# A nanobody against an Acidisoma monooxygenase

The target, an antibiotic biosynthesis monooxygenase from Acidisoma, has this sequence: MTKPIDILAVLPLRAGYENDIFAAAMRCALESRKEAGCLMYQPYRSQGDHPKLVFIERWHDESAIAFHENTPHFKAFIAFTEGKLANPPEILRLDEIA

The starting binder is a 123-residue nanobody: QVQLVESGGGLVQAGGSLRLSCAASGRTSDIIKMGWFRQAPGKERESVAAIRLFYGLTHYADSVKGRFTISRDNSKNTVYLQMNSLKPEDTAVYYCAAQTGSGGDGPGEYEYWGQGTQVTVSS

Modelled complex:
Amino acid sequence: MTKPIDILAVLPLRAGYENDIFAAAMRCALESRKEAGCLMYQPYRSQGDHPKLVFIERWHDESAIAFHENTPHFKAFIAFTEGKLANPPEILRLDEIA
Amino acid sequence: QVQLVESGGGLVQAGGSLRLSCAASGRTSDIIKMGWFRQAPGKERESVAAIRLFYGLTHYADSVKGRFTISRDNSKNTVYLQMNSLKPEDTAVYYCAAQTGSGGDGPGEYEYWGQGTQVTVSS
Repeated sequence: MTKPIDILAVLPLRAGYENDIFAAAMRCALESRKEAGCLMYQPYRSQGDHPKLVFIERWHDESAIAFHENTPHFKAFIAFTEGKLANPPEILRLDEIA
Repeated sequence: QVQLVESGGGLVQAGGSLRLSCAASGRTSDIIKMGWFRQAPGKERESVAAIRLFYGLTHYADSVKGRFTISRDNSKNTVYLQMNSLKPEDTAVYYCAAQTGSGGDGPGEYEYWGQGTQVTVSS
């Protein structure tokens, strides 16, 4: 059995796009959670004056992530972010500390 | 607009290694995929390696699997191609390419191209 994959994705946002991006993230999350390989998919906003969009995700394996990246809902979310990010997303693959 | 600048090419003996860099500038936050292509004299340009930047998924041509590694440094908007165990057949101009937006994965989906860097592998 392969170990689940934990991901932290941080998307810094350009000013003025926060609410639209948060709404798009919610739509993407609702569909992503229906994927058989998706174990957890939760968008957050960071606290503070310049909020970031943050996803905490857990996937069954690498093939689940590859499947997700090719879904219409993920592709639609990525297209929606065009021109609205302040910096490239930061993506961390995580190992649980005990 | 996105601009791509390759570096790191050169002359190397067979069995040697080189590391290519591709620095992206401009609207880099919209880049979703970067790749390396190569073109030898008299041959058509071929895909070498690609990386999808959101989750870091990679793909390699069969001819380079196990010898070449594509990687990225998000802090510098830079993608690398580590080329090990080089063969004379790897001699080519290597091009960096980038795709923005949610475009498809089909041929010709790369919108931005670098000027190329020469890699020459002597026997």

Numbering runs sequentially along each chain, without an antibody scheme. All structures and effects on binding here are computed estimates, and none has been measured.

The site on the target combines a helical face, running from Glu62 to Ile78, with strand residues Ile7, Glu57, Trp59, Ile91 and Arg93 and loop residues Glu82, Pro88 and Pro89. At the start, the binder's CDR2 loop covers much of it through Arg52, Phe54, Tyr55 and Leu57. CDR1 lies near target Glu82 and Pro88, and CDR3 meets target Lys75. Each step edits the running best, initially this design.

## 1. Binder positions 52 and 55

Changing arginine 52 to glutamine and tyrosine 55 to asparagine, both in CDR2, seems to hurt predicted binding greatly. Arg52 forms a salt bridge with target Glu69. Tyr55 lies against target Ile7, Ile65 and Phe74, among others, and hydrogen-bonds to target Glu57 and His68. The variant gives up a charge and an aromatic ring, and no reliable pose emerges. Either loss could be responsible, and both edits are dropped.

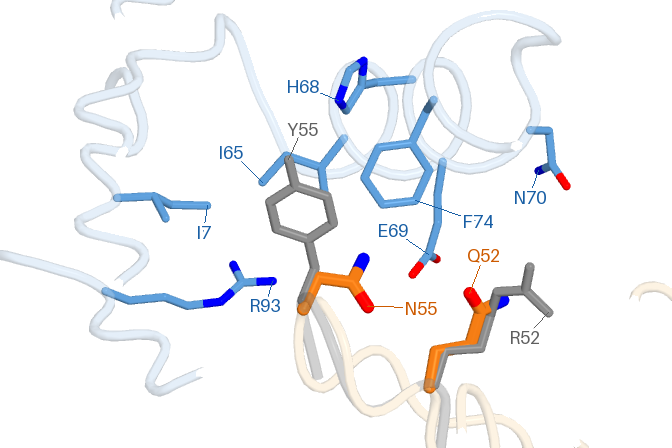
Arginine 52 to glutamine and tyrosine 55 to asparagine are laid onto the earlier pose, with old side chains gray, new ones orange and target residues, including Ile65, His68 and Glu69, blue. Throughout, dashed lines are the polar contacts of just the one model drawn; some don't hold up in repeat predictions, and the text doesn't count them.

## 2. Binder positions 32 and 102

Calculations indicate that isoleucine 32 to leucine in CDR1, with serine 102 to valine in CDR3, favors complex formation. The pose shifts. Ile32 only grazes target Ile78, whereas Leu32 rests against target Lys75, formerly Ser102's partner. Val102 lies against target Glu69, and its backbone hydrogen-bonds to target Asn70.

Nonpolar groups can nestle along the carbon stems of charged residues, which may explain the gain. Binder Asp30 also stops pressing on the like-charged target Glu82, while Tyr55 loses a backbone bond to target Arg93. Neither edit can be credited alone, and both carry forward.

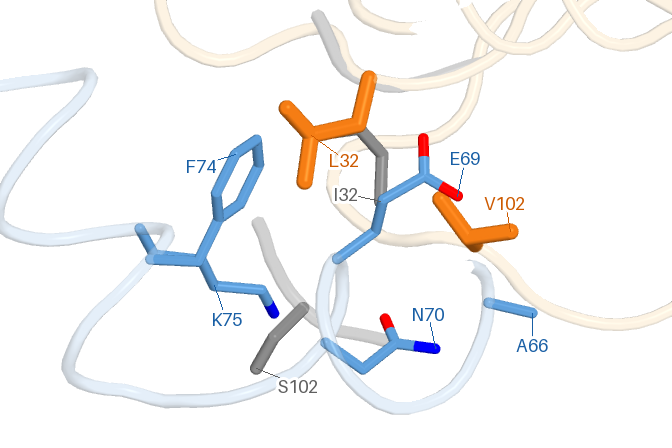
Isoleucine 32 to leucine and serine 102 to valine appear near target Glu69, Asn70 and Lys75, with the old binder laid onto the new pose.

## 3. Binder position 55

With tyrosine 55 to phenylalanine, the predicted hold on the target is looser than that of the running best. The edit removes only the hydroxyl, yet the binder can no longer be placed with confidence. Hydrogen bonding to target Glu57 and His68 therefore probably matters beyond what the ring supplies. Tyrosine stays.

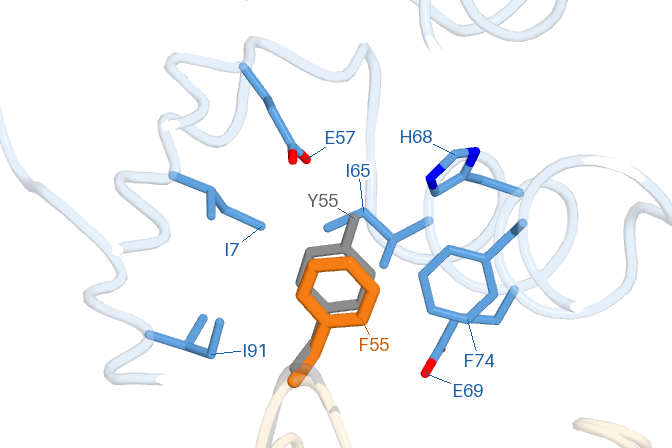
Tyrosine 55 to phenylalanine is shown among target Ile7, Glu57, His68 and Phe74.

## 4. Binder position 55

Tyrosine 55 to isoleucine appears to weaken modelled binding severely. No dependable pose is found. Short and branched, isoleucine offers neither the hydroxyl nor the flat ring that meets target Ile7, Ile65 and Phe74. The loss is larger than with phenylalanine, suggesting that the ring contributes too. The edit is discarded.

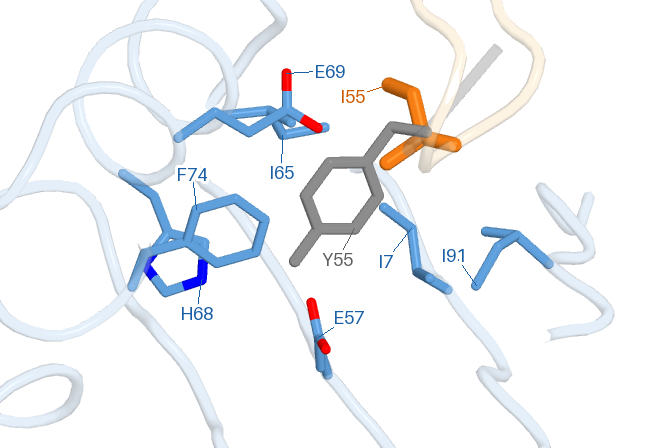
Tyrosine 55 to isoleucine is shown among target Ile7, Glu57, Ile65 and Phe74.

## 5. Binder positions 32, 52 and 54

Together, leucine 32 to tyrosine, arginine 52 to isoleucine and phenylalanine 54 to methionine are calculated to disfavor the complex strongly. In the running best, Phe54 occupies a hydrophobic patch of target Phe74, Ile78, Pro89 and Ile91. Flexible methionine may fill it less well, isoleucine cannot pair with target Glu69, and tyrosine adds bulk beside target Lys75. The variant's pose is uncertain and the causes inseparable, so none of the edits is kept.

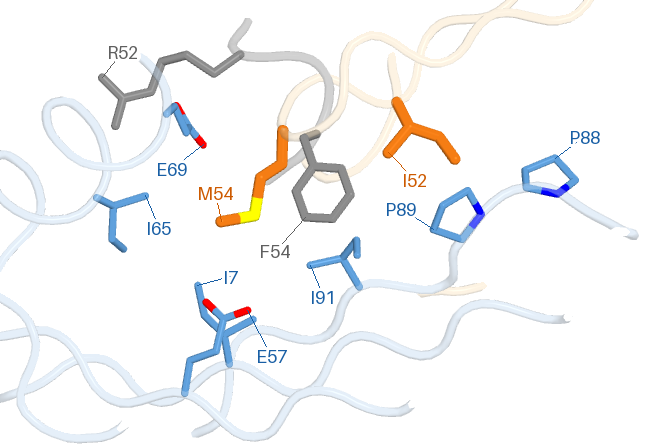
Phenylalanine 54 to methionine and arginine 52 to isoleucine are shown with target Glu69, Pro89 and Ile91.

## 6. Binder positions 55 and 101

Tyrosine 55 to isoleucine, paired with glycine 101 to serine, gives a far looser predicted hold than the running best. Gly101 in CDR3 only brushes target Asn70 and Lys75, and the variant has no trustworthy pose. Ile55 alone produces a loss of this kind, so little is learned about serine except that it brings no rescue. Both are dropped.

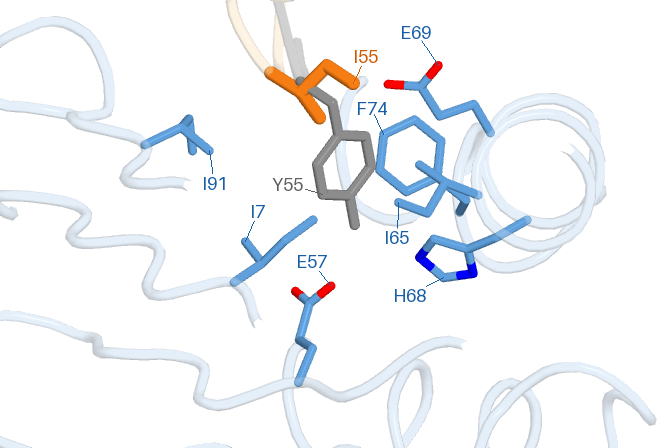
Tyrosine 55 to isoleucine is shown near target Glu57, His68 and Phe74.

## 7. Binder position 102

Valine 102 to isoleucine seems not to matter for predicted binding. Isoleucine retains the contact with target Glu69 and the backbone bond to target Asn70, against which it now also rests. The extra carbon apparently fits without adding much, and valine remains.

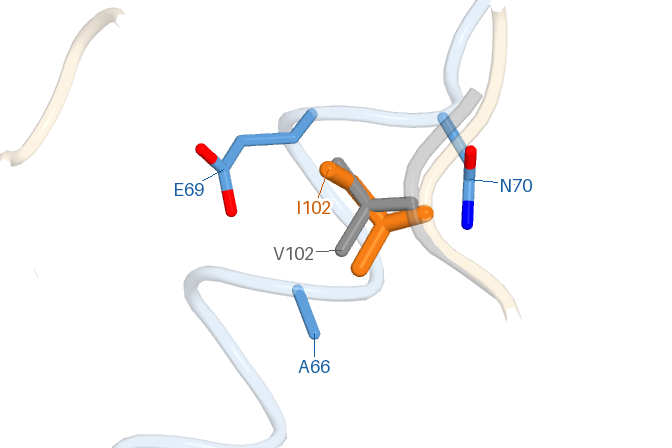
Valine 102 to isoleucine is shown beside target Ala66, Glu69 and Asn70.

## 8. Binder positions 52, 57 and 102

Calculations indicate that arginine 52 to glutamate, leucine 57 to threonine and valine 102 to alanine together strongly disfavor complex formation. Arg52 pairs with target Glu69 and bonds to the backbone of target Glu62, so an acid here would plausibly be repelled. The other edits shrink side chains that touch target Glu62 and Ile65 (Leu57) and Glu69 (Val102). With no convincing pose, their shares are unknown, and the running best stands.

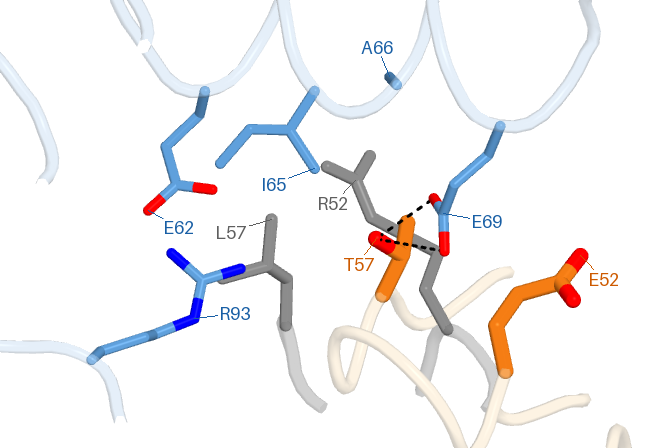
Arginine 52 to glutamate and leucine 57 to threonine are shown with target Glu62, Ile65, Glu69 and Arg93.

## 9. Binder position 100

Threonine 100 to aspartate in CDR3 leaves the predicted hold about as firm as that of the running best. Aspartate could in principle pair with target Lys75, but like threonine it only skims that residue. The charge is presumably too peripheral to count, and the edit is not adopted.

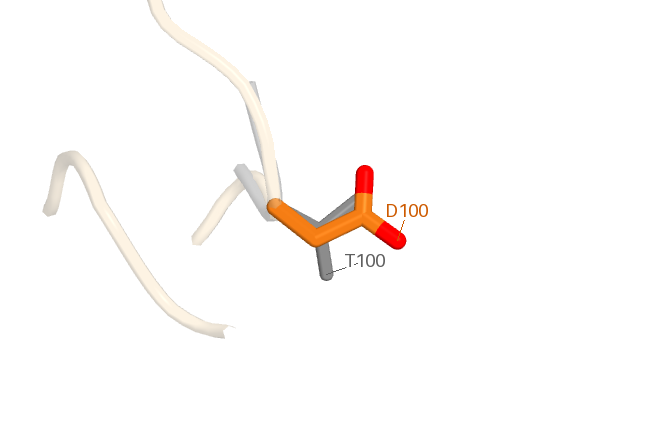
Threonine 100 to aspartate is shown, with no target residue close enough to draw.

## 10. Binder positions 32 and 55

Leucine 32 to tryptophan, with tyrosine 55 to valine, seems to do great harm to modelled binding. The binder finds no clear placement. Valine, like isoleucine, lacks the ring and the means to bond with target Glu57 and His68, which could account for the result. Whether tryptophan fits beside target Lys75 stays open. Neither edit is retained.

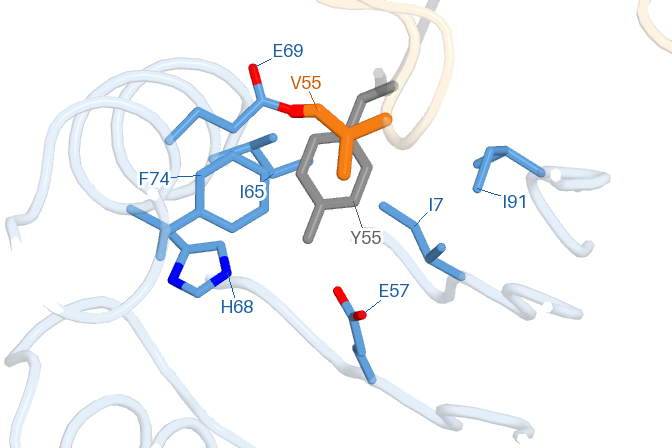
Tyrosine 55 to valine is shown among target Ile7, Glu57, His68 and Phe74.

## 11. Binder positions 33, 52 and 101

The combination of lysine 33 to glutamine, arginine 52 to isoleucine and glycine 101 to serine is computed to disfavor the complex heavily. No reliable pose results. Lys33 in CDR1 has no steady contact and Gly101 hardly any, so suspicion falls on losing Arg52's long, polar reach toward target Glu62 and Glu69. That edit is not isolated here, and all three are set aside.

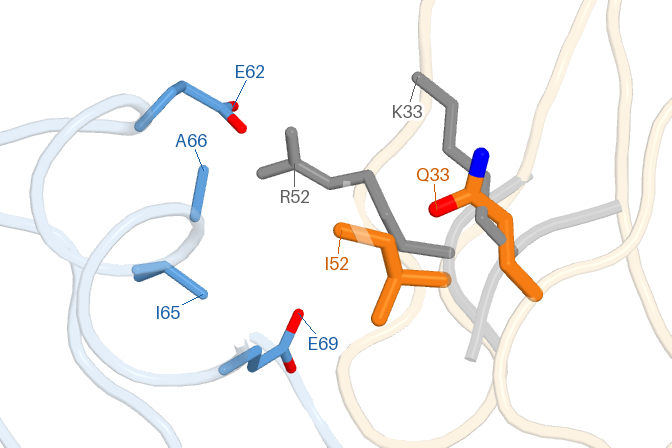
Arginine 52 to isoleucine and lysine 33 to glutamine are shown with target Glu62, Ala66 and Glu69.

## 12. Binder position 57

Judged against the running best, the leucine 57 to threonine variant has a firmer predicted hold. Leucine merely leans on target Glu62 and Ile65. Threonine gives up the Ile65 contact but hydrogen-bonds to target Glu62 and Arg93, and Arg52 gains a salt bridge with that glutamate. A small hydroxyl side chain apparently suits this charged spot, which suggests that the loss in step 8 comes from the other edits. Thr57 carries forward.

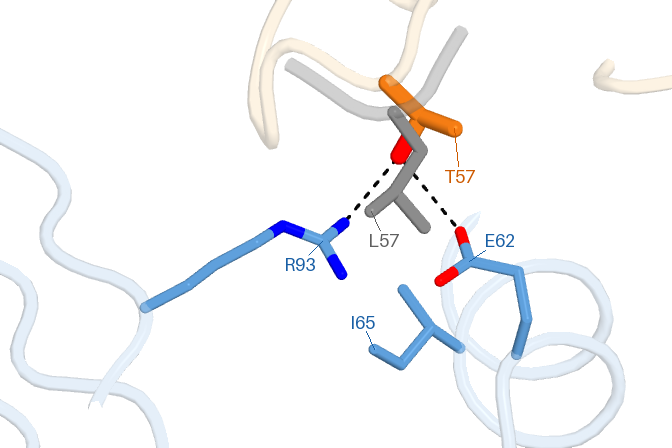
Leucine 57 to threonine is shown with target Glu62, Ile65 and Arg93.

## 13. Binder position 52

Arginine 52 to glycine seems to hurt predicted binding badly. The salt bridges to target Glu62 and Glu69 vanish, as does the contact with target Ala66, and glycine makes no lasting contact. The pose shifts: Leu32 moves from target Lys75 to Ile78, and Thr57 bonds to target Glu69 instead of Glu62. Arginine may help position the binder, and glycine may also make CDR2 too flexible. Arg52 stays.

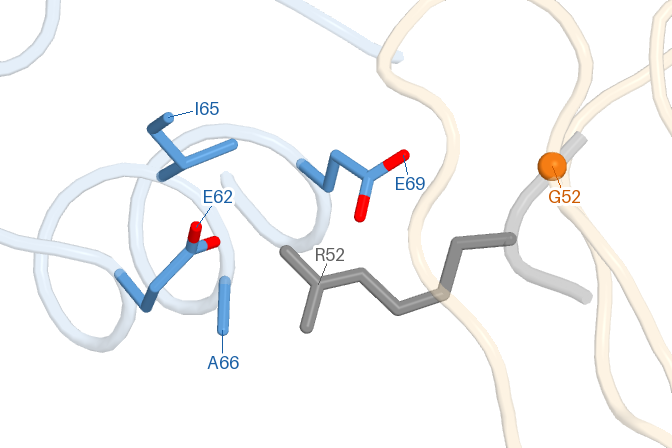
Arginine 52 to glycine is shown opposite target Glu62, Ala66 and Glu69.

## 14. Binder positions 55 and 57

Calculations indicate that tyrosine 55 to histidine, with threonine 57 to valine, strongly disfavors complex formation. The pose becomes uncertain. Histidine is aromatic and polar but may be too short to reach target Glu57. Valine resembles threonine in shape but lacks the hydroxyl for target Glu62 and Arg93. Either edit may contribute, and both are dropped.

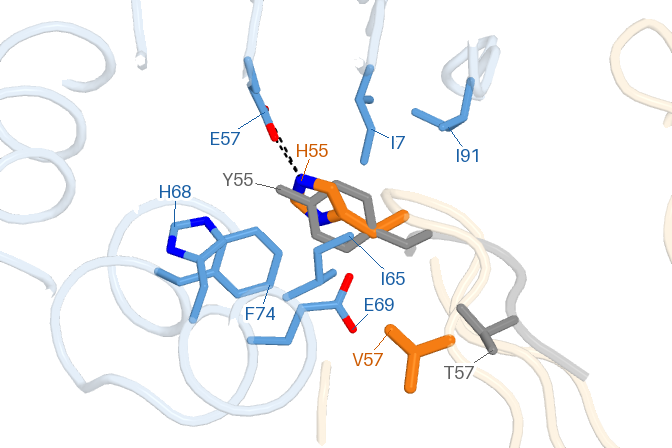
Tyrosine 55 to histidine and threonine 57 to valine are shown with target Glu57, Ile65 and His68.

## 15. Binder position 101

Glycine 101 to asparagine makes the predicted hold firmer than that of the running best. Where glycine scarcely reaches target Asn70 and Lys75, asparagine hydrogen-bonds to that lysine. Its amide oxygen is a natural acceptor for an ammonium group, a likely source of the gain. Asn101 is kept.

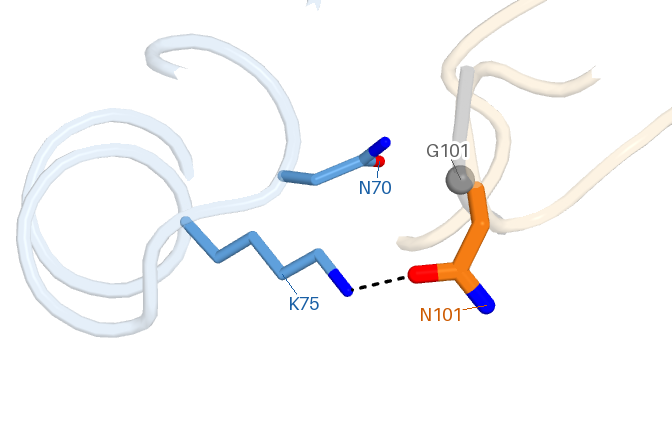
Glycine 101 to asparagine is shown beside target Asn70 and Lys75.

## 16. Binder position 99

Glutamine 99 to arginine in CDR3 appears to make little difference to modelled binding. Neither residue touches the target consistently. Val102 picks up a contact with target Ala66, without evident benefit, and the running best is unchanged.

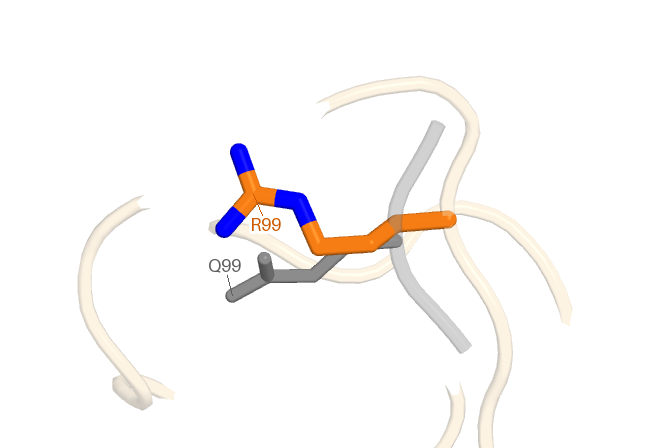
Glutamine 99 to arginine is shown, with no target residue near enough to draw.

## 17. Binder positions 33, 99 and 108

Lysine 33 to glutamine, glutamine 99 to arginine and glycine 108 to glutamate in CDR3 are together calculated to favor the complex. None of these positions contacts the target steadily, before or after. Val102 again reaches target Ala66, while Arg52 loses its contact with that residue and its salt bridges to target Glu62 and Glu69.

The contacts do not explain the gain, though an indirect effect on loop shape is possible. Arg99 alone is neutral, so the other edits or the combination presumably matter. Arg52's value may also involve more than salt bridges. All three edits are kept.

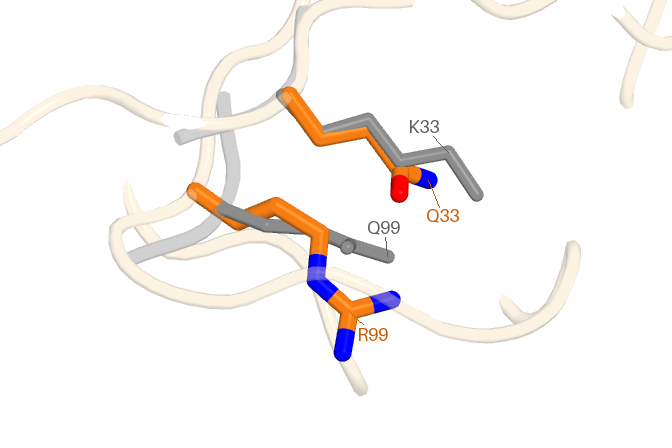
Lysine 33 to glutamine and glutamine 99 to arginine are shown, with no target residue in drawing range.

## What the target wants

The best design overall carries Leu32, Gln33, Thr57, Arg99, Asn101, Val102 and Glu108. It is predicted to bind far better than the start, and its interface is modelled with confidence.

Its sequence is: QVQLVESGGGLVQAGGSLRLSCAASGRTSDILQMGWFRQAPGKERESVAAIRLFYGTTHYADSVKGRFTISRDNSKNTVYLQMNSLKPEDTAVYYCAARTNVGGDGPEEYEYWGQGTQVTVSS

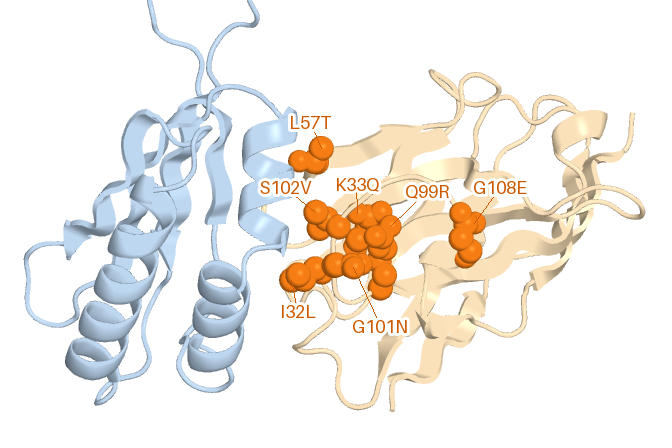
The final complex has the target in pale blue, the binder in pale orange and the side chains that differ from the start as orange spheres.

The predictions favor an interface centered on CDR2. Binder position 55 wants tyrosine, with a ring for target Ile7, Ile65 and Phe74 and a hydroxyl for target Glu57 and His68. Phe54 covers the neighboring hydrophobic patch, though it is never changed alone. Position 57 prefers threonine to leucine, bonding to target Glu62 and Arg93.

Around this core, the predictions favor Leu32 against target Lys75 and valine or isoleucine at 102 against target Glu69, with a backbone bond to target Asn70. Asparagine is preferred to glycine at 101, although its bond to target Lys75 is not among the final contacts. At the rim, binder Ser29 touches target Glu82, and framework Asn74 touches target Pro88.

The modelling gives no support to adding a charge alone at binder position 99 or 100. It argues against removing the hydroxyl or ring of Tyr55, and against replacing Arg52: every variant lacking that arginine fares far worse in the predictions, even though the final design does without its salt bridges.